Side-chain swaps in a nanobody against an Aphanomyces PX domain-containing protein

The surface this nanobody covers is a patch of helices bordered by loops, with a mix of nonpolar, polar and charged side chains. It belongs to a PX domain-containing protein from Aphanomyces, and the sequence shown may be a single domain of it.

Target: MQLPLVSVPCSPIVDMPHHPVKDITSITDATCCVRGTCLSKSYHGLFPSVEIGFDIRVEHPSDSWVVRCTLRDVDTLHHNLRQNISDRSFHEDISRLLCPKLPLFHRRDMLVIKGLCVDLDHYVDELVKLCHRFTTKKRTADTDTVLVEGYLRAFLTANATTPI

Starting nanobody: QVQLVETGGGLVQPGGSLRLSCTASGFSFRYYAMHWVRQAPGKGLEWLSSIGGILPKPSYADSVKGRFTISRDNAKNTLYLQMNSLQPDDTAVYFCARSASPFQERGMAYWGQGTQVTVSS

Co-folded model of the target and the binder:
């Protein structure tokens, strides 16, 4: 593509207000629940598309907020954890988690979407518990511990918004 | 609100150097992949360089490899592009862009307004 659909590539201002997450010593102490769905913009290079987004309420003793994600974000998180964490027991544990996938058909069927909400809710809950067990069993932080915390923190905080 | 503001453009002679800066606000800068893209007069958009968020590995288009260096300073929420050995063909508006999410690093969802770089004798 030589030019975008508009004369100058400008991204719109995000509608949801950003929530700077307070200093949190361990993100794995958070609890999460899926609270709803939304339409979300997604991008492949320069081309925006619309897909189903999921709002996850995150509760931590020091703060609470909402993050918005898509199942593509979840799939990428899952893949990154499997690929980049070298600990074999962690690799086995993450591989046993059933990562929710967008079906080939009926993607906008409300029963399908409700099922995906349930599946995502279970997945995120189990993922946080797995990450908590992994990071707390280590006596000292190592590369794997730092990466697990980093990936989970990016997923749960980077797109944080104030609930309204 | 996500904001990206590019600075550091200007007029430079062939063989010269410039460093572009992109100051980011309204999001947690450290987690997002960032990109530099340029648009020469009458031409389409050309991707130049990217740097990852969580794993900050740089990558470059062949046309700028060895001459341009991308870097980021997460403490200052600033992305940089060091451009050396500039030639007239590098004349363009230079944009920084942010990925769509920490996990969709190839998408370019938010863009700055751009800074003009002109290379002429």
């Amino acid at each position: 593509m030589q030019l975008p659909l508009v004369s100058v590539p400008c991204s719109p201002i995000v509608d949801m207000p950003h929530h700077p997450v307070k200093d949190i010593t361990s993100i794995t102490d958070a609890t999460c629940c899926v609270r709803g769905t939304c339409l979300s913009k997604s991008y492949h290079g320069l081309f925006p598309s619309v897909e189903i987004g999921f709002d996850i309420r995150v509760e931590h003793p020091s703060d609470s907020w909402v993050v918005r994600c898509t199942l593509r974000d979840v799939d990428t998180l899952h893949h990154n954890l499997r690929q980049n964490i070298s600990d074999r027991s962690f690799h086995e544990d993450i591989s046993r988690l059933l990562c929710p996938k967008l079906p080939l058909f009926h993607r906008r069927d409300m029963l399908v979407i409700k099922g995906l909400c349930v599946d995502l809710d279970h997945y995120v809950d189990e993922l946080v518990k797995l990450c908590h067990r992994f990071t707390t069993k280590k006596r000292t932080a190592d590369t794997d511990t730092v990466l697990v915390e980093g990936y989970l923190r990016a997923f749960l905080t980077a797109n944080a918004t104030t609930p309204i | 609100q996500v904001q990206l503001v590019e600075t550091g453009g200007g007029l430079v002679q062939p063989g010269g150097s410039l460093r572009l800066s992109c100051t980011a606000s309204g999001f947690s800068f450290r987690y997002y992949a960032m990109h530099w893209v340029r648009q020469a007069p009458g031409k389409g958009l050309e991707w130049l360089s990217s740097i990852g968020g969580i794993l900050p590995k740089p990558s470059y288009a062949d046309s700028v490899k060895g001459r341009f260096t991308i870097s980021r300073d997460n403490a200052k929420n600033t992305l940089y592009l060091q451009m050396n050995s500039l030639q007239p063909d590098d004349t363009a508006v230079y944009f920084c862009a942010r990925s769509a999410s920490p996990f969709q690093e190839r998408g370019m969802a938010y863009w700055g307004q751009g800074t003009q770089v002109t290379v002429s004798s």

Nothing here has been tested in an assay, and all structures and effects on binding are a model's predictions. Residues are numbered sequentially along each chain, without an antibody numbering scheme. Each variant is made from, and compared with, the reference: the best design so far, initially the starting nanobody.

1. Q: Binder Tyr110, in CDR3, only grazes target Pro12. What does Y110A do? A: Computed binding goes down, and the reference stays. The model cannot place this variant reliably. So faint a contact hardly explains the loss, and the ring may instead help support the binder's own loop.

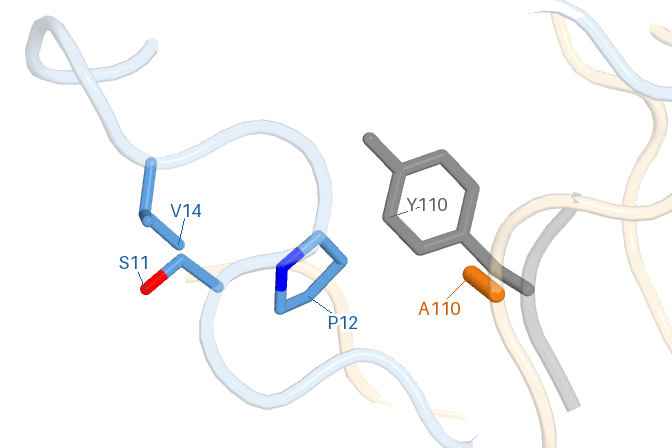
Y110A beside target Ser11, Pro12 and Val14, with the old side chain gray, the new one orange and target residues blue. These views use one predicted model apiece and draw its polar contacts as dashes; some don't hold up in repeat predictions, and the text doesn't count them.

2. Q: Binder Gly26, in CDR1, lies just within reach of target His18. How does G26S fare? A: The modelled interaction gets stronger, and this variant becomes the reference. Serine has the same marginal contact with His18, so the contacts do not explain the gain.

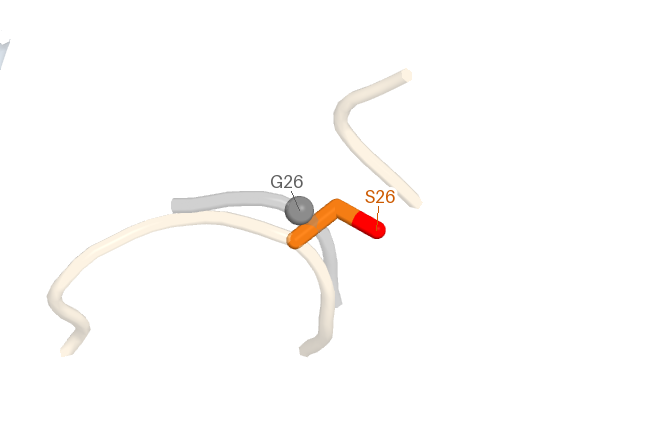
G26S, with no target residue near enough to be drawn.

3. Q: Binder Ser26 brushes target His18, while Leu55 in CDR2 rests against target Asn84 and Tyr151. What follows from S26G+L55I? A: Computed binding goes up, and both swaps are carried forward. Gly26 still brushes His18, and Ile55 lightly touches target Asn84, Leu147 and Tyr151. With glycine restored, the new reference differs from the start only by L55I, so that swap accounts for its advantage over the start. The lighter contacts do not show why.

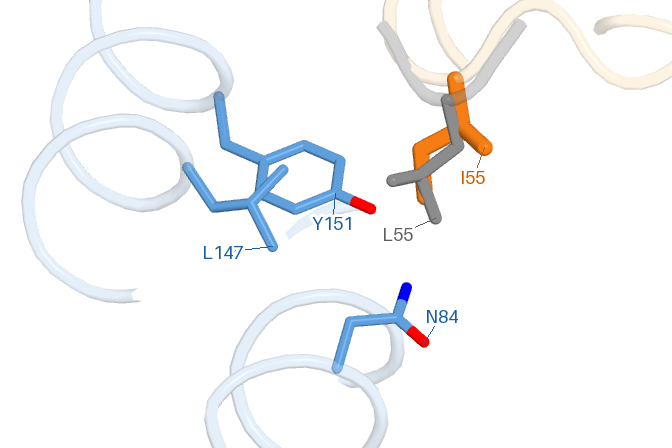
L55I among target Asn84, Leu147 and Tyr151.

4. Q: Binder Gly107, in CDR3, makes scant contact with target Tyr43 and Gly45. What happens with G107E? A: The modelled interaction gets much stronger, making this the reference. Glu107 lies against target Tyr43 and His44 and forms a salt bridge with target Arg72. The binder shifts, losing the backbone hydrogen bond from its Met108 to target Gly45 and the packing of its Trp111 on target Leu46. The new charge pair and packing probably outweigh those losses.

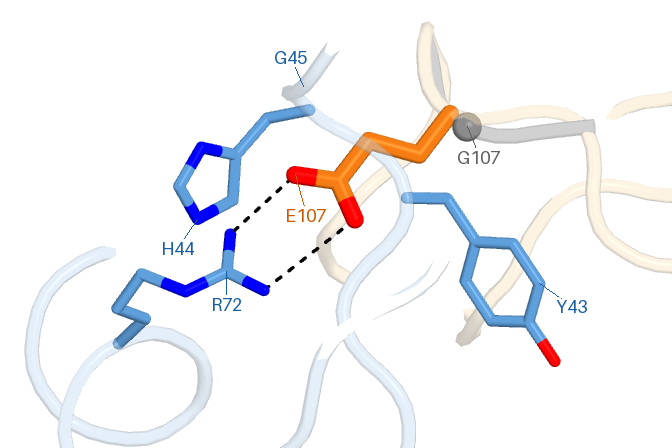
G107E with target Tyr43, His44, Gly45 and Arg72.

5. Q: Binder Ile54, in CDR2, sits against Tyr151 and Ala154 on a target helix. What is the effect of I54Y? A: Computed binding goes down sharply, and Ile54 stays. No dependable arrangement of the complex emerges. A plausible reading is that this spot accommodates a compact nonpolar side chain but lacks room for a long, rigid ring.

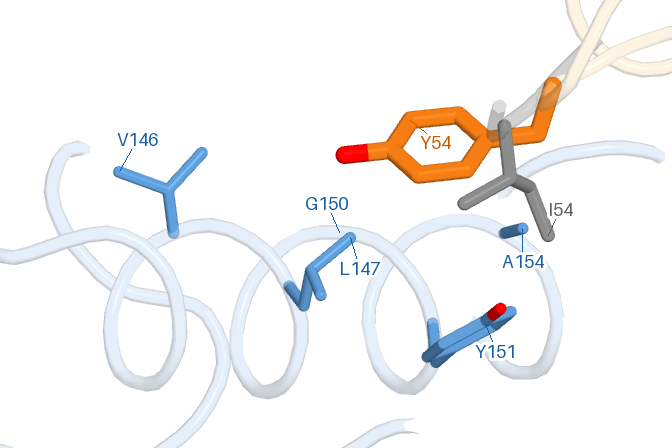
I54Y near target Val146, Leu147, Gly150, Tyr151 and Ala154.

6. Q: Binder Gln104, in CDR3, lies along target Arg72 and hydrogen-bonds to its backbone and side chain, as well as to target Asp73 and Thr76. How does Q104R compare? A: The modelled interaction gets weaker, so the swap is dropped. Arg104 forms a salt bridge with Asp73 but brings its positive charge close to Arg72. The binder moves, and the backbone of its Phe103 loses a hydrogen bond to Thr76. Repulsion and lost hydrogen bonds likely cost more than the salt bridge returns.

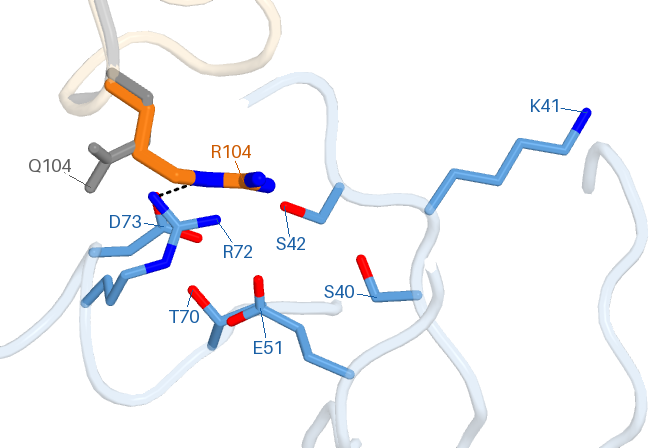
Q104R with nearby target residues, including Glu51, Arg72 and Asp73.

7. Q: Binder Ala109, in CDR3, nestles against target Tyr43. What comes of A109W? A: Computed binding goes down, and alanine is kept. Trp109 leans on target Ser42 instead, and binder Glu107 loses its packing against target Tyr43 and His44. The bulky ring seems to disturb its neighbour's fit against this target loop.

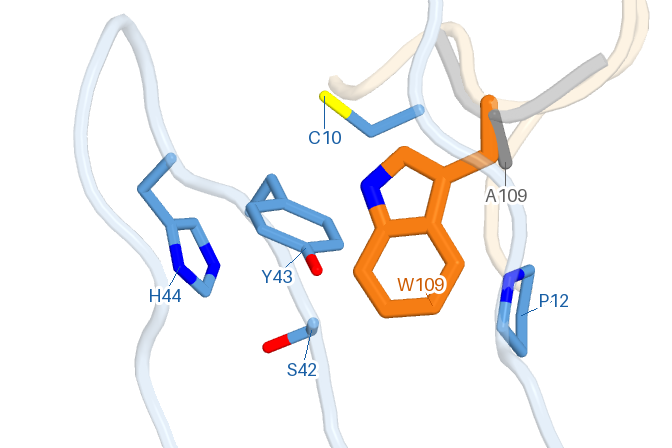
A109W with target Cys10, Pro12, Ser42, Tyr43 and His44.

8. Q: Binder Ser101, in CDR3, hydrogen-bonds to target Asp73. What does S101A change? A: The modelled interaction gets far weaker, and the reference holds. The variant's position on the target is uncertain. Alanine lacks only serine's hydroxyl, which suggests that the bond from this group to the Asp73 carboxylate helps anchor CDR3.

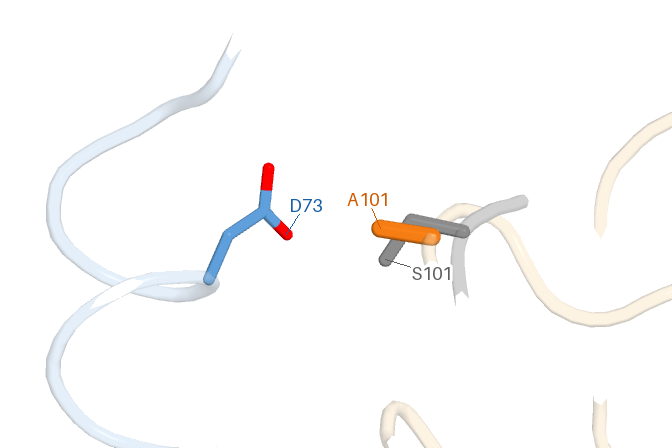
S101A beside target Asp73.

9. Q: Binder Gln104 hydrogen-bonds to target Arg72, Asp73 and Thr76, and binder Ala109 contacts target Tyr43. How does Q104R+A109W do? A: Computed binding goes down steeply, and neither swap is kept. Arg104 forms salt bridges with target Glu51 and Asp73 but remains near Arg72. Trp109 meets target Ser42 and hydrogen-bonds to the backbone of Tyr43. Meanwhile, binder Phe103 loses its bond to Thr76, and binder Glu107 its packing on Tyr43. Each swap is unfavorable alone, and their costs appear to accumulate despite the new bonds.

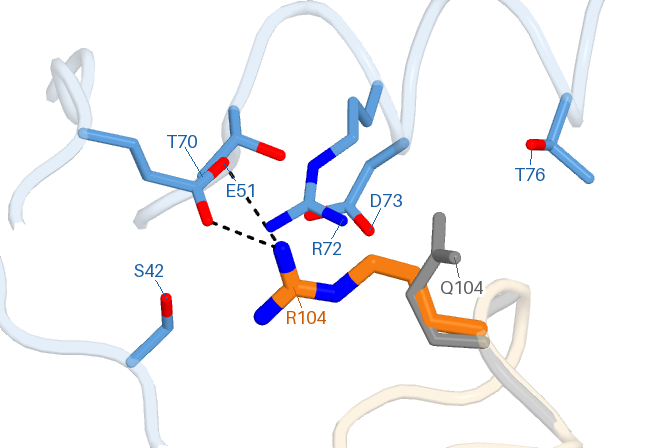
Q104R in the paired variant, with target residues including Glu51, Arg72, Asp73 and Thr76.

10. Q: Binder Tyr31, in CDR1, covers target Arg153, Ala154 and Ala158, while binder Ile54 meets target Tyr151 and Ala154. What results from Y31L+I54Y? A: The modelled interaction gets much weaker, leaving the reference in place. The model finds no trustworthy placement. Since I54Y alone causes a large drop, the effect of Y31L cannot be read from this pair.

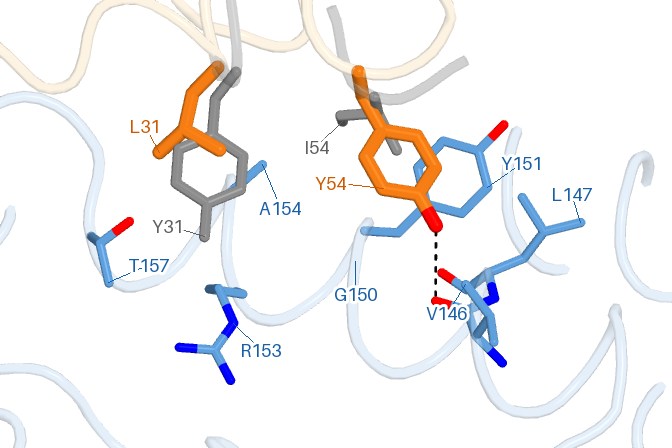
Y31L+I54Y with target residues including Tyr151, Arg153, Ala154 and Thr157.

11. Q: Binder Tyr32, in CDR1, rests on target Ala158 and hydrogen-bonds to its backbone. What happens with Y32F? A: Computed binding is about level, and the reference keeps tyrosine. Phe32 retains the packing without the hydrogen bond. That bond apparently adds little, perhaps because water can satisfy the target backbone about as well.

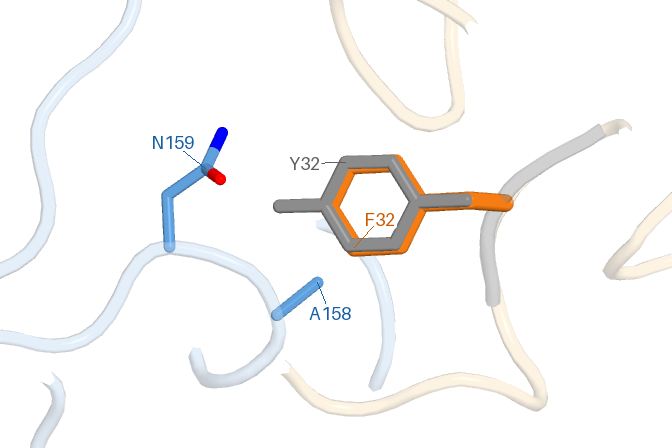
Y32F beside target Ala158 and Asn159.

12. Q: The amide of binder Gln104 hydrogen-bonds to target Arg72, Asp73 and Thr76. How does Q104E fare? A: Computed binding goes down a long way, and glutamine stays. No bound arrangement is predicted with confidence. Glutamate has nearly the same shape, but its charged side chain cannot donate hydrogen bonds and would face the negative Asp73. Taken with Q104R, this suggests that adjacent opposite charges on the target suit a neutral group that both donates and accepts.

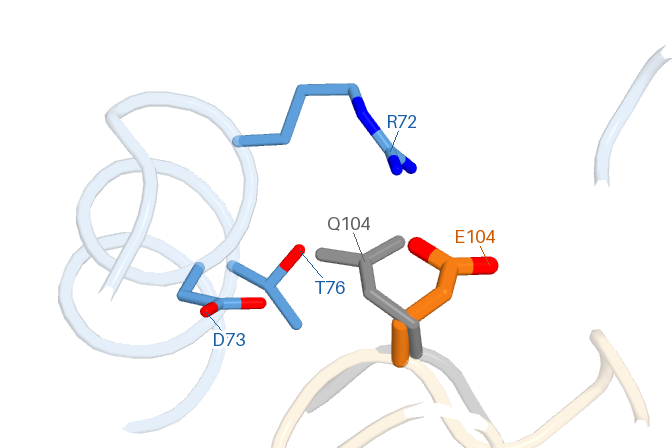
Q104E laid onto the reference's pose, with target Arg72, Asp73 and Thr76.

13. Q: Binder Met108, in CDR3, only skims target Tyr43. What does M108R do? A: The modelled interaction gets far weaker, and the swap is discarded. The model does not settle on a reliable complex. Methionine's slight target contact does not explain this, though a charge here might upset how CDR3 folds against the nanobody.

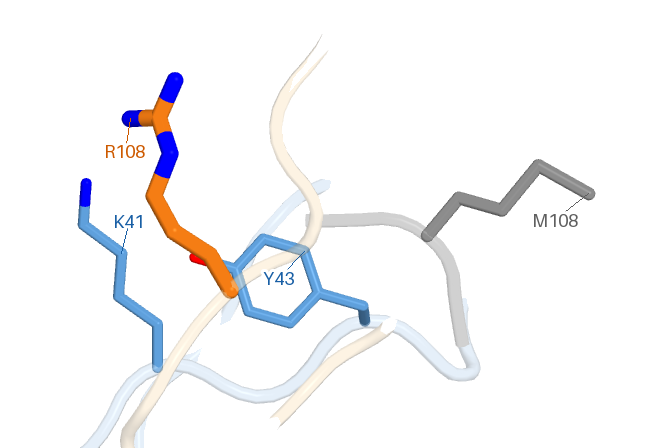
M108R laid onto the reference's pose, near target Lys41 and Tyr43.

14. Q: Binder Glu107 pairs with target Arg72 and lies against target Tyr43 and His44. What is the effect of E107F? A: Computed binding goes down heavily, so glutamate remains. The variant cannot be positioned with any certainty. Phenylalanine gives up the salt bridge, and its ring may also crowd the site, so glutamate's advantage over glycine probably involves charge as well as filling space.

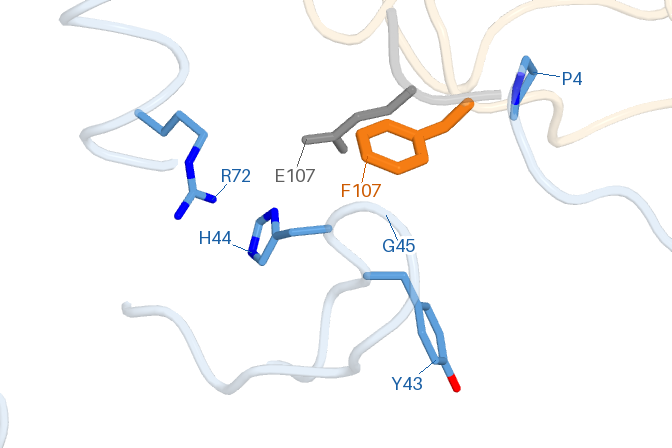
E107F with target Pro4, Tyr43, His44, Gly45 and Arg72.

15. Q: Binder Tyr32 packs against and hydrogen-bonds to target Ala158, and binder Met108 grazes target Tyr43. What comes of Y32F+M108L? A: The modelled interaction is essentially unchanged, and the reference stands. Phe32 stays on Ala158, Leu108 grazes Tyr43, and binder Pro102 gains contact with target Ala154. As Y32F alone is neutral, leucine seems tolerated where arginine is not, plausibly because it is nonpolar like methionine.

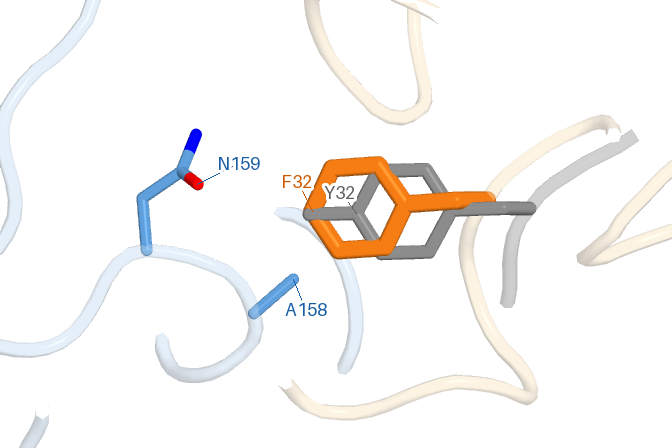
Y32F in the paired variant, with target Ala158 and Asn159.

16. Q: Binder Phe27, in CDR1, has a glancing contact with target His18. How does F27L compare? A: Computed binding holds roughly steady, and the swap is not adopted. The binder shifts, yet Leu27 touches His18 just as lightly. An aromatic ring appears unnecessary at this edge of the interface.

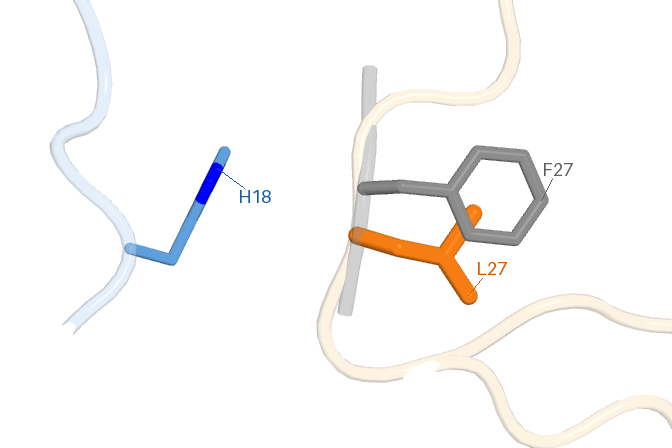
F27L beside target His18.

The best design overall is variant 4, which differs from the start by L55I+G107E. Its computed binding is far stronger than the start's, and its interface is predicted with confidence.

Final nanobody: QVQLVETGGGLVQPGGSLRLSCTASGFSFRYYAMHWVRQAPGKGLEWLSSIGGIIPKPSYADSVKGRFTISRDNAKNTLYLQMNSLQPDDTAVYFCARSASPFQEREMAYWGQGTQVTVSS

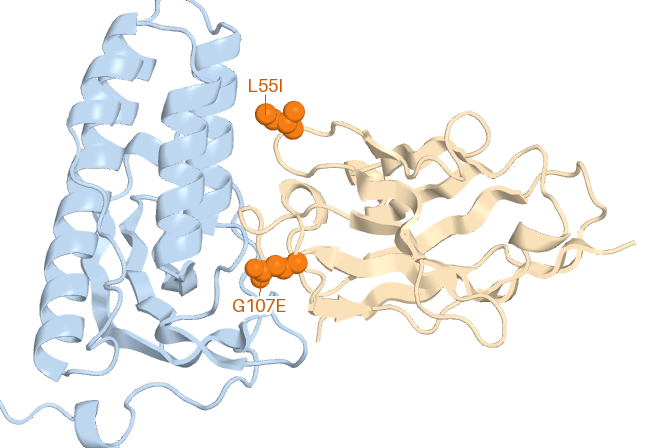
The whole final complex, with the target pale blue, the binder pale orange and the side chains changed by L55I+G107E as orange spheres.

What this target wants, according to the predictions, centers on a CDR3 matched to target Arg72 and Asp73. They favor a hydroxyl at binder Ser101 for Asp73, a neutral amide at binder Gln104 for both residues and target Thr76, and a carboxylate at binder Glu107 for Arg72.

Against the target helix bearing Leu147, Tyr151 and Ala154, the predictions favor isoleucine at binder positions 54 and 55. Binder Tyr31, Pro102 and Phe103 supply further packing, with Phe103 reaching target Asp73, Thr76, Leu77, Ala154 and Phe155, although no variant isolates their contributions. Elsewhere on the binder, the models prefer small Ala109 and aromatic Tyr110, and accept tyrosine or phenylalanine at 32, phenylalanine or leucine at 27, and methionine or leucine at 108.

The predictions argue against either charge at binder position 104, arginine at 108, loss of the hydroxyl at 101, alanine at 110, and bulky rings at 54, 107 or 109.